# Fitting a nanobody to a TIGR03792 family protein

A surface that mixes nonpolar side chains, charges and exposed backbone asks a binder to bury the first without stranding the others. The target, a TIGR03792 family protein from Rhodobacterales, poses this problem to a nanobody across helices, strands and loops.

Target sequence: MVIEHLTVRVPLSLQAAYLANDAAIWTATLAAQPGFISKETWRDAATPEMLHLIIRWASRDQWKAVPRATLEATESAFAAALGQSIPIQSCTDLDVLTPVA

Starting nanobody: QVQLVESGGGSVQAGGSLRLSCAASGQTSSLKAMGWFRQAPGKEREGVAALLTQNGSSYYADSVKGRFTVSLDNAKNTVYLQMNSLKPEDTALYYCAAVTKLYRYDWYLTNPDYWGQGTQVTVSA

Structure prediction before any mutation:
Amino acid sequence: MVIEHLTVRVPLSLQAAYLANDAAIWTATLAAQPGFISKETWRDAATPEMLHLIIRWASRDQWKAVPRATLEATESAFAAALGQSIPIQSCTDLDVLTPVA
Amino acid sequence: QVQLVESGGGSVQAGGSLRLSCAASGQTSSLKAMGWFRQAPGKEREGVAALLTQNGSSYYADSVKGRFTVSLDNAKNTVYLQMNSLKPEDTALYYCAAVTKLYRYDWYLTNPDYWGQGTQVTVSA
Repeated sequence: MVIEHLTVRVPLSLQAAYLANDAAIWTATLAAQPGFISKETWRDAATPEMLHLIIRWASRDQWKAVPRATLEATESAFAAALGQSIPIQSCTDLDVLTPVA
Repeated sequence: QVQLVESGGGSVQAGGSLRLSCAASGQTSSLKAMGWFRQAPGKEREGVAALLTQNGSSYYADSVKGRFTVSLDNAKNTVYLQMNSLKPEDTALYYCAAVTKLYRYDWYLTNPDYWGQGTQVTVSA
């Protein structure tokens, strides 16, 4: 299991619209892809305009296999619905470690 | 203002290796990702490999996965492409590219802000 960790900077006044459109467009699209497990959005406590998108995938191969055309169409629809394009600040690739029981 | 300068292109026999370099200069702190494109005669330019400047996380086209490795030397602001197990189909003009903004789908820097002049790679059978 792997984590796609994205950070984005979103003004506080835009965050409600960002979250609603992200759920309706991005999360809905990813949920149809093989290997998608879950997505959560966390607000950074020290920097409230910073949002952390935490996406869990069953494998890195399935995450990286999402068709490029699907990703392009989804981002175009998201930007249109939001009325602007919001760039990502970082993308981090993480392995989920199993603790010793 | 960023300038990208490629080097390391040349001719090699199939199965051989080459290492391309791309030195970035100017306001390089603004770069979020760097990578490589290639264009073979009569074909559209395609993304080959890219990495994020923050952490070196890398992305590859399926056709080069397992054979090519992209890496970054942050101290020199230089991105490398190690090309192993080269095939005649890898023959192309290879371009370095960079962006100052990332979007969720842009694994291969689809709309780069900066381009190098390109370096020729020729792989003979």

All structures here, and all gains, losses and ties, are computational estimates rather than measurements. Numbering is sequential along each chain, not by antibody convention.

Initially, the binder's CDR2 loop touches target Lys64 and Cys91. In CDR3, Leu102 and Tyr103 lie along target residues 86 to 88, Arg104 reaches Trp26 and Asp22, and Tyr105 rests on the helix bearing Leu71. Each candidate swaps binder residues in the baseline, the best design so far.

## Candidate 1

Asn55 to Thr, Leu102 to Phe, Tyr105 to His and Thr110 to Trp: predicted binding deteriorates. The original residues contact target Cys91, Ile88, Leu71 and Arg68, respectively. No reliable pose emerges, so the loss cannot be traced to one swap.

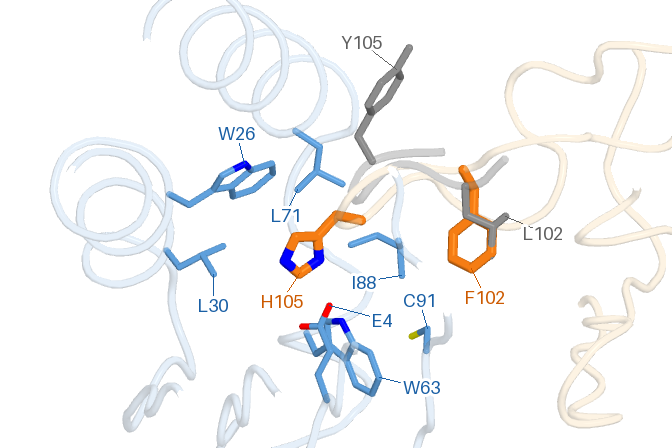
Tyr105 to His and Leu102 to Phe near target Trp26, Leu71 and Ile88, with old side chains gray, new ones orange and target residues blue. Dashes in these pictures mark polar contacts in a single prediction; the description keeps to bonds found in a majority of the models.

## Candidate 2

Changing Leu102 to Arg lowers predicted affinity. Leucine covers target Ile88 while their backbones hydrogen-bond. The arginine's placement is uncertain, but a charge plausibly suits this nonpolar neighbor poorly.

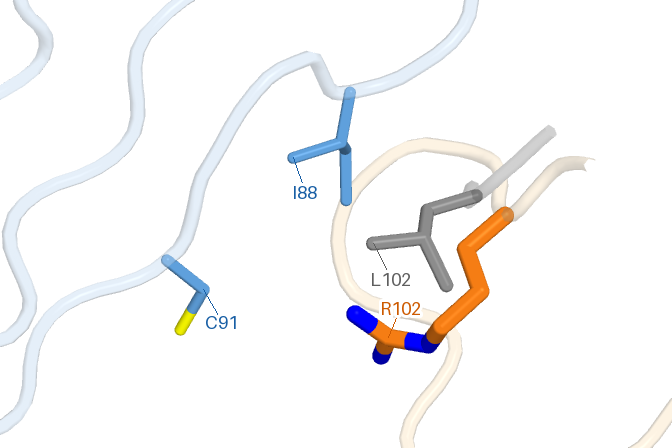
Leu102 to Arg beside target Ile88 and Cys91.

## Candidate 3

The variant with Gln54 to Tyr, Tyr59 to Leu, Tyr103 to Val and Tyr105 to Val shows a predicted affinity loss. Gln54 only grazes the target, whereas the tyrosines lie against its Lys64, Pro87 and Leu71. Losing their broad rings may matter, though no dependable pose confirms this.

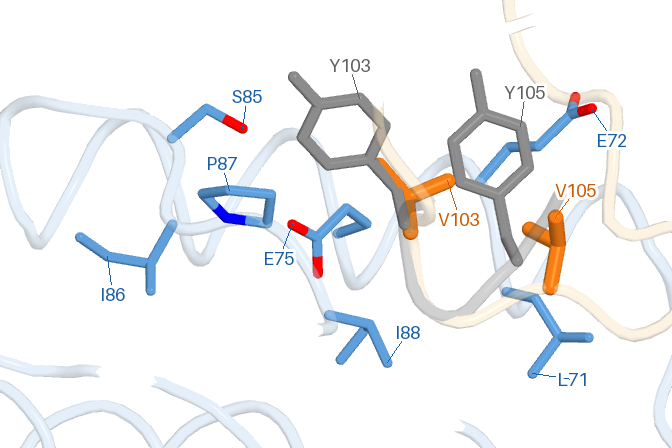
Tyr105 to Val and Tyr103 to Val near target Leu71, Ile86 and Pro87.

## Candidate 4

Modeling suggests that Lys32 to Arg, Asn55 to Val, Ser58 to Tyr and Tyr105 to Phe loosen binding. Lys32, in CDR1, and Ser58 are peripheral. Valine cannot reproduce Asn55's side-chain hydrogen bond to target Cys91, but the complex is too uncertain to establish a cause.

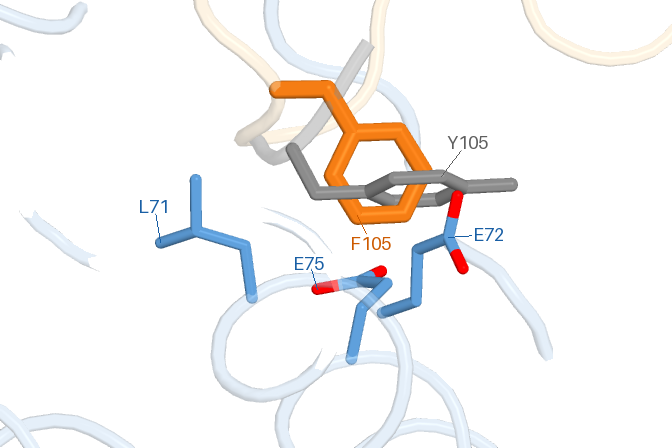
Tyr105 to Phe beside target Leu71, Glu72 and Glu75.

## Candidate 5

The form with Ser57 to Asn, Tyr59 to Arg, Lys101 to Glu and Leu102 to Tyr is predicted to grip more tightly. Tyr102 keeps leucine's contacts with target Ile88 and adds a hydrogen bond to the Cys91 backbone. Glu101 settles against target Pro87, which lysine only brushed.

Asn57 remains marginal, and Arg59 trades packing on target Lys64 for a nearby like charge. The improvement belongs to the four together, and all enter the baseline.

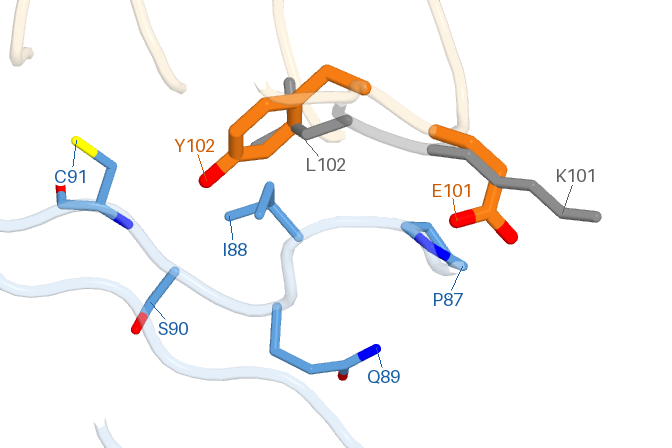
Leu102 to Tyr and Lys101 to Glu beside target Pro87, Ile88 and Cys91.

## Candidate 6

Tyr102 to Thr and Tyr103 to Phe: computed binding weakens. Phe103 preserves packing on target Glu75, Ser85, Ile86 and Pro87. Thr102 keeps the backbone bond to target Ile88 but loses the packing there and the bond to Cys91, making its short side chain the likelier cause.

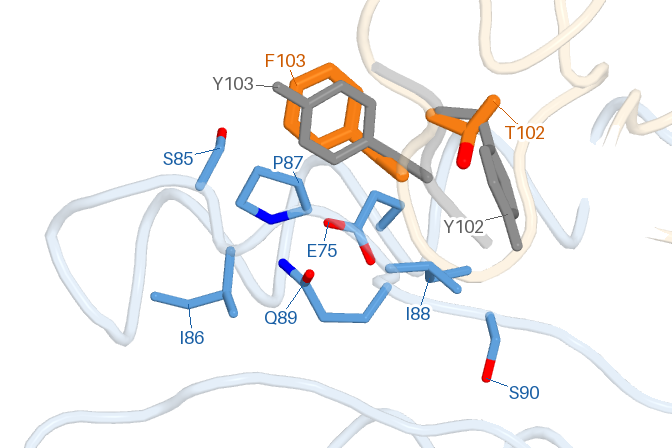
Tyr103 to Phe and Tyr102 to Thr along target Ile86, Pro87 and Ile88.

## Candidate 7

Changing Ser58 to Trp leaves predicted affinity about the same. Serine scarcely meets target Lys64, while tryptophan packs against it and bonds to it through the binder backbone. These added contacts bring no evident benefit, and Ser58 stays.

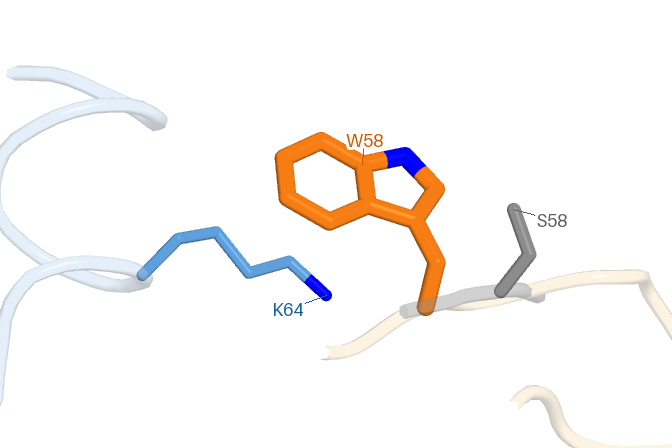
Ser58 to Trp beside target Lys64.

## Candidate 8

The Arg104 to Val variant shows a predicted affinity gain and becomes the baseline. Arginine lay against target Leu6, Trp26 and Ile88, forming a salt bridge with Asp22 but approaching the like charge of Lys39. Valine instead sits on target Leu71, Glu72 and Glu75.

Binder Tyr105 leaves that helix for the pocket lined by target Leu6, Trp26, Leu30, Leu53 and Ile55, hydrogen-bonding to both Asp22 and Lys39. A neutral ring with a polar tip probably suits this nonpolar pocket and its oppositely charged neighbors better than arginine does. Binder Arg59 also gains a bond to the target Lys64 backbone, while Tyr102 loses its bond to Cys91.

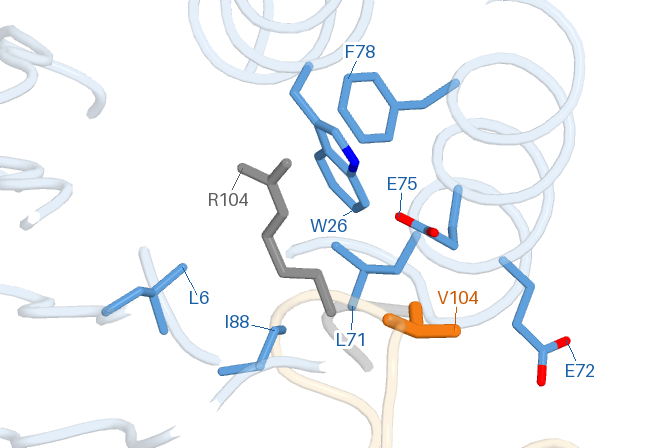
Arg104 to Val among target Leu6, Trp26, Leu71 and Glu75.

## Candidate 9

Modeling suggests that Tyr103 to Asp and Tyr105 to Met loosen binding greatly. No trustworthy pose results. Aspartate would replace a packing ring with a negative charge near target Glu75, and methionine cannot reproduce tyrosine's bonds to Asp22 and Lys39.

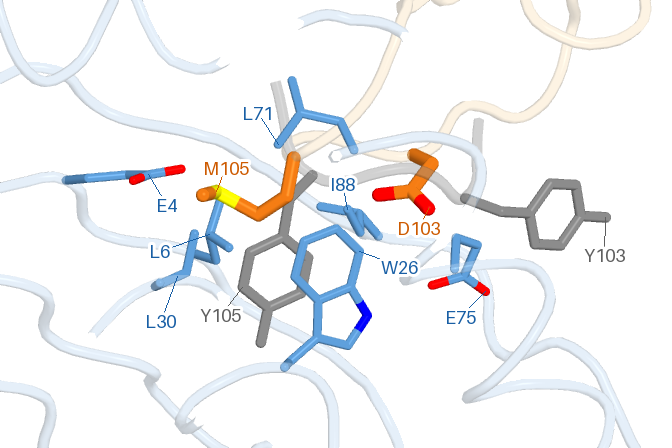
Tyr105 to Met and Tyr103 to Asp, laid onto the baseline pose, near target Trp26 and Glu75.

## Candidate 10

The Asn55 to Gly form is expected to grip about as tightly as the baseline. The hydrogen bond to the target Cys91 backbone disappears with nothing steady replacing it, so it seems dispensable. Asn55 is retained.

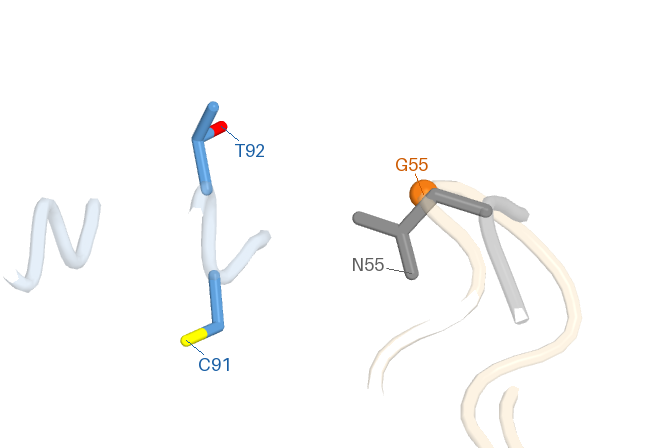
Asn55 to Gly beside target Cys91 and Thr92.

## Candidate 11

Asp106 to Val: predicted binding declines. Aspartate packs on and hydrogen-bonds to target Trp63, despite lying near the like charge of Glu4. Valine removes that charge but packs only on target Leu71. Losing Trp63 apparently outweighs both this relief and a restored bond from binder Tyr102 to target Cys91.

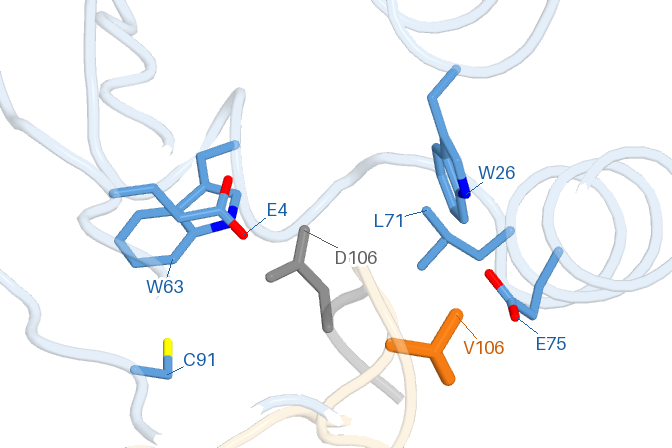
Asp106 to Val near target Glu4, Trp63 and Leu71.

## Candidate 12

Changing Tyr105 to Ile lowers computed affinity. Isoleucine touches target Glu4, Leu6 and Trp26 but misses Leu30, Leu53 and Ile55 and cannot bond to Asp22 or Lys39. Binder Asp106 also loses its packing on target Trp63. Nonpolar character alone seems insufficient for this pocket.

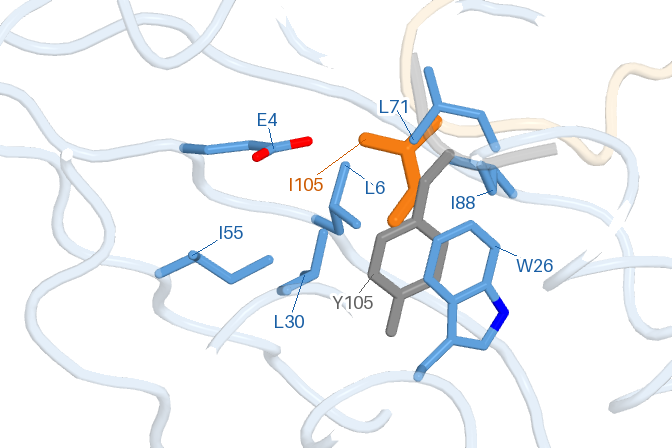
Tyr105 to Ile among target Leu6, Trp26, Leu30 and Ile55.

## Candidate 13

The variant with Leu52 to Ser, Arg59 to Met, Asp106 to Phe and Trp107 to Asp shows a large predicted loss. Leu52 only skims target Cys91, but the other three engage Lys64, Trp63 and Arg68. Without a credible pose, their contributions cannot be separated.

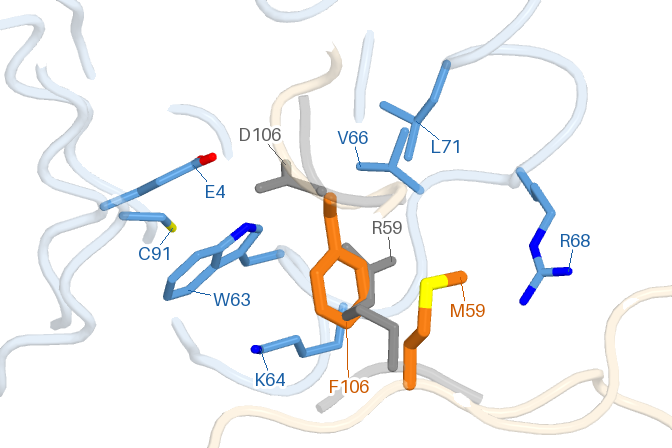
Asp106 to Phe and Arg59 to Met near target Trp63 and Lys64.

## Candidate 14

The modeled complex suggests that Asp106 to Asn and Thr110 to Ser tighten binding. Asn106 bonds to the target Trp63 backbone and packs on Trp63 and Leu71, with no charge to oppose Glu4. Ser110 hydrogen-bonds to target Glu72, which threonine hardly reached. Binder Tyr102 regains its bond to target Cys91, and Tyr105 exchanges Leu53 contact for Ile88.

Shedding charge while keeping hydrogen bonding is a plausible explanation, although neither swap is tested alone. Both join the baseline.

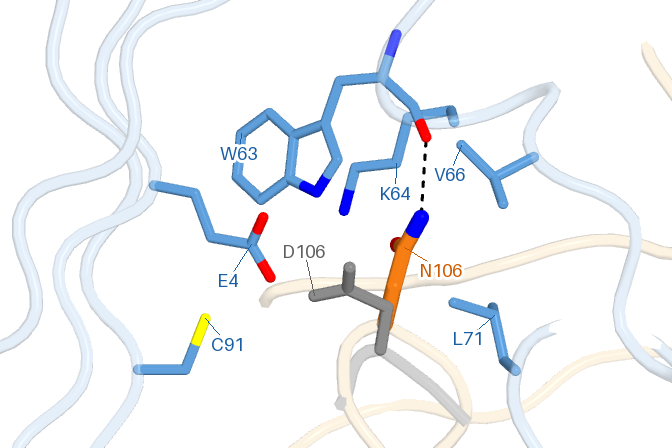
Asp106 to Asn among target Glu4, Trp63 and Leu71.

## Candidate 15

The form with Leu52 to Ser, Tyr103 to Ser, Tyr105 to Ala and Tyr108 to Arg is predicted to grip far less tightly. Its pose is unresolved. Leu52 packs on target Cys91 and Tyr108 is marginal, but stripping the rings from beside target Pro87 and Trp26 probably costs most.

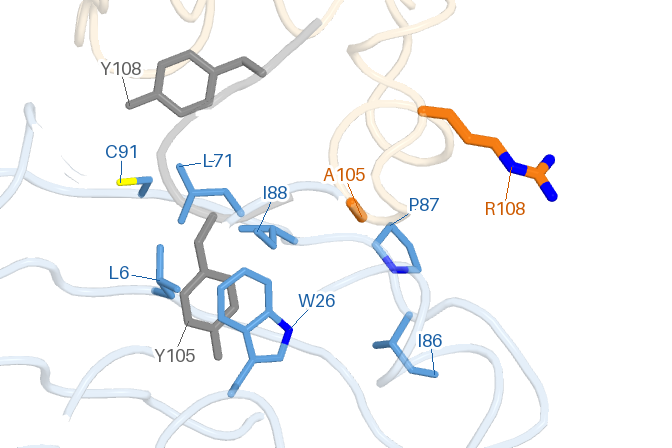
Tyr105 to Ala and Tyr108 to Arg, laid onto the baseline pose, near target Trp26, Ile88 and Cys91.

## Candidate 16

Tyr102 to Met, Val104 to Ala, Tyr105 to Trp and Asn106 to Thr: predicted binding deteriorates sharply. Met102 holds target Ile88 but loses the Cys91 bond, Ala104 leaves the Leu71 helix, and Thr106 loses Trp63. Trp105 still meets target Leu6 and Trp26 but bonds to neither Asp22 nor Lys39. The damage is probably cumulative.

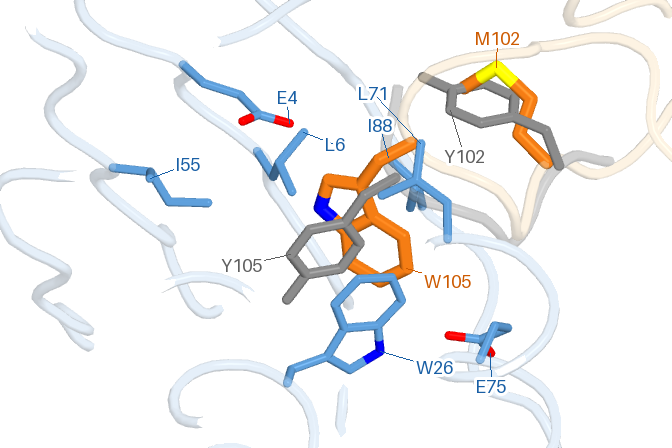
Tyr105 to Trp and Tyr102 to Met near target Leu6, Trp26 and Ile88.

## Candidate 17

Changing Tyr103 to Asn and Tyr108 to Asp lowers predicted affinity substantially, leaving no convincing pose. Tyr108 makes little contact, so losing Tyr103's packing along target Ser85 to Pro87 is an attractive explanation, though the added charge may also contribute.

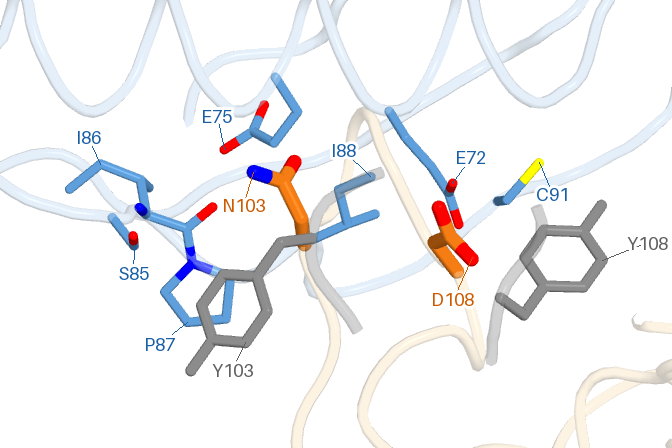
Tyr103 to Asn and Tyr108 to Asp, laid onto the baseline pose, near target Glu75, Ile86 and Pro87.

## What the target asks of a binder

Candidate 14 is the best design, with a confidently modeled interface and far stronger predicted binding than the start. It carries Asn57, Arg59, Glu101, Tyr102, Val104, Asn106 and Ser110.

Final nanobody: QVQLVESGGGSVQAGGSLRLSCAASGQTSSLKAMGWFRQAPGKEREGVAALLTQNGNSRYADSVKGRFTVSLDNAKNTVYLQMNSLKPEDTALYYCAAVTEYYVYNWYLSNPDYWGQGTQVTVSA

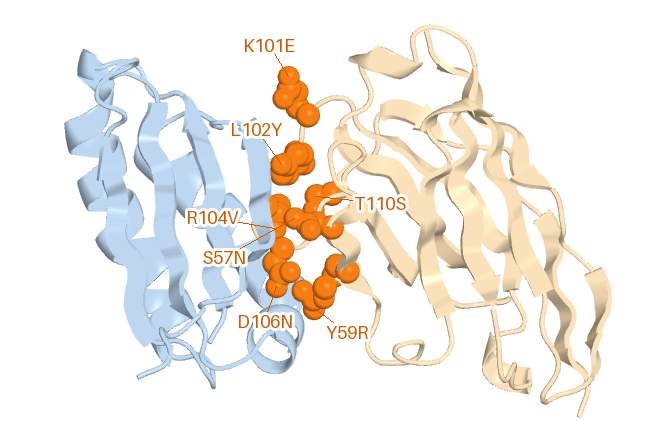
The final complex, with the target pale blue, the binder pale orange and side chains that differ from the start as orange spheres.

The predictions favor an interface carried by binder positions 102 to 106. At 102, they favor tyrosine, covering target Ile88 and reaching the Cys91 backbone, and at 103, a ring along Ile86 and Pro87. Position 104 suits a compact nonpolar residue on the Leu71 helix, leaving the Trp26 pocket to Tyr105, which also bonds to Asp22 and Lys39. Position 106 appears to prefer a neutral amide that engages target Trp63.

Around this core, binder Arg59 bonds to the target backbone at Lys64 and Val66, Trp107 lies on Arg68, and Ser110 bonds to Glu72. Positions 55 and 58 tolerate the single swaps tried there.

The predictions discourage arginine at 102 or 104, isoleucine at 105 and valine at 106. Less directly, since those swaps come in groups, they also warn against shrinking the rings at 102 and 103.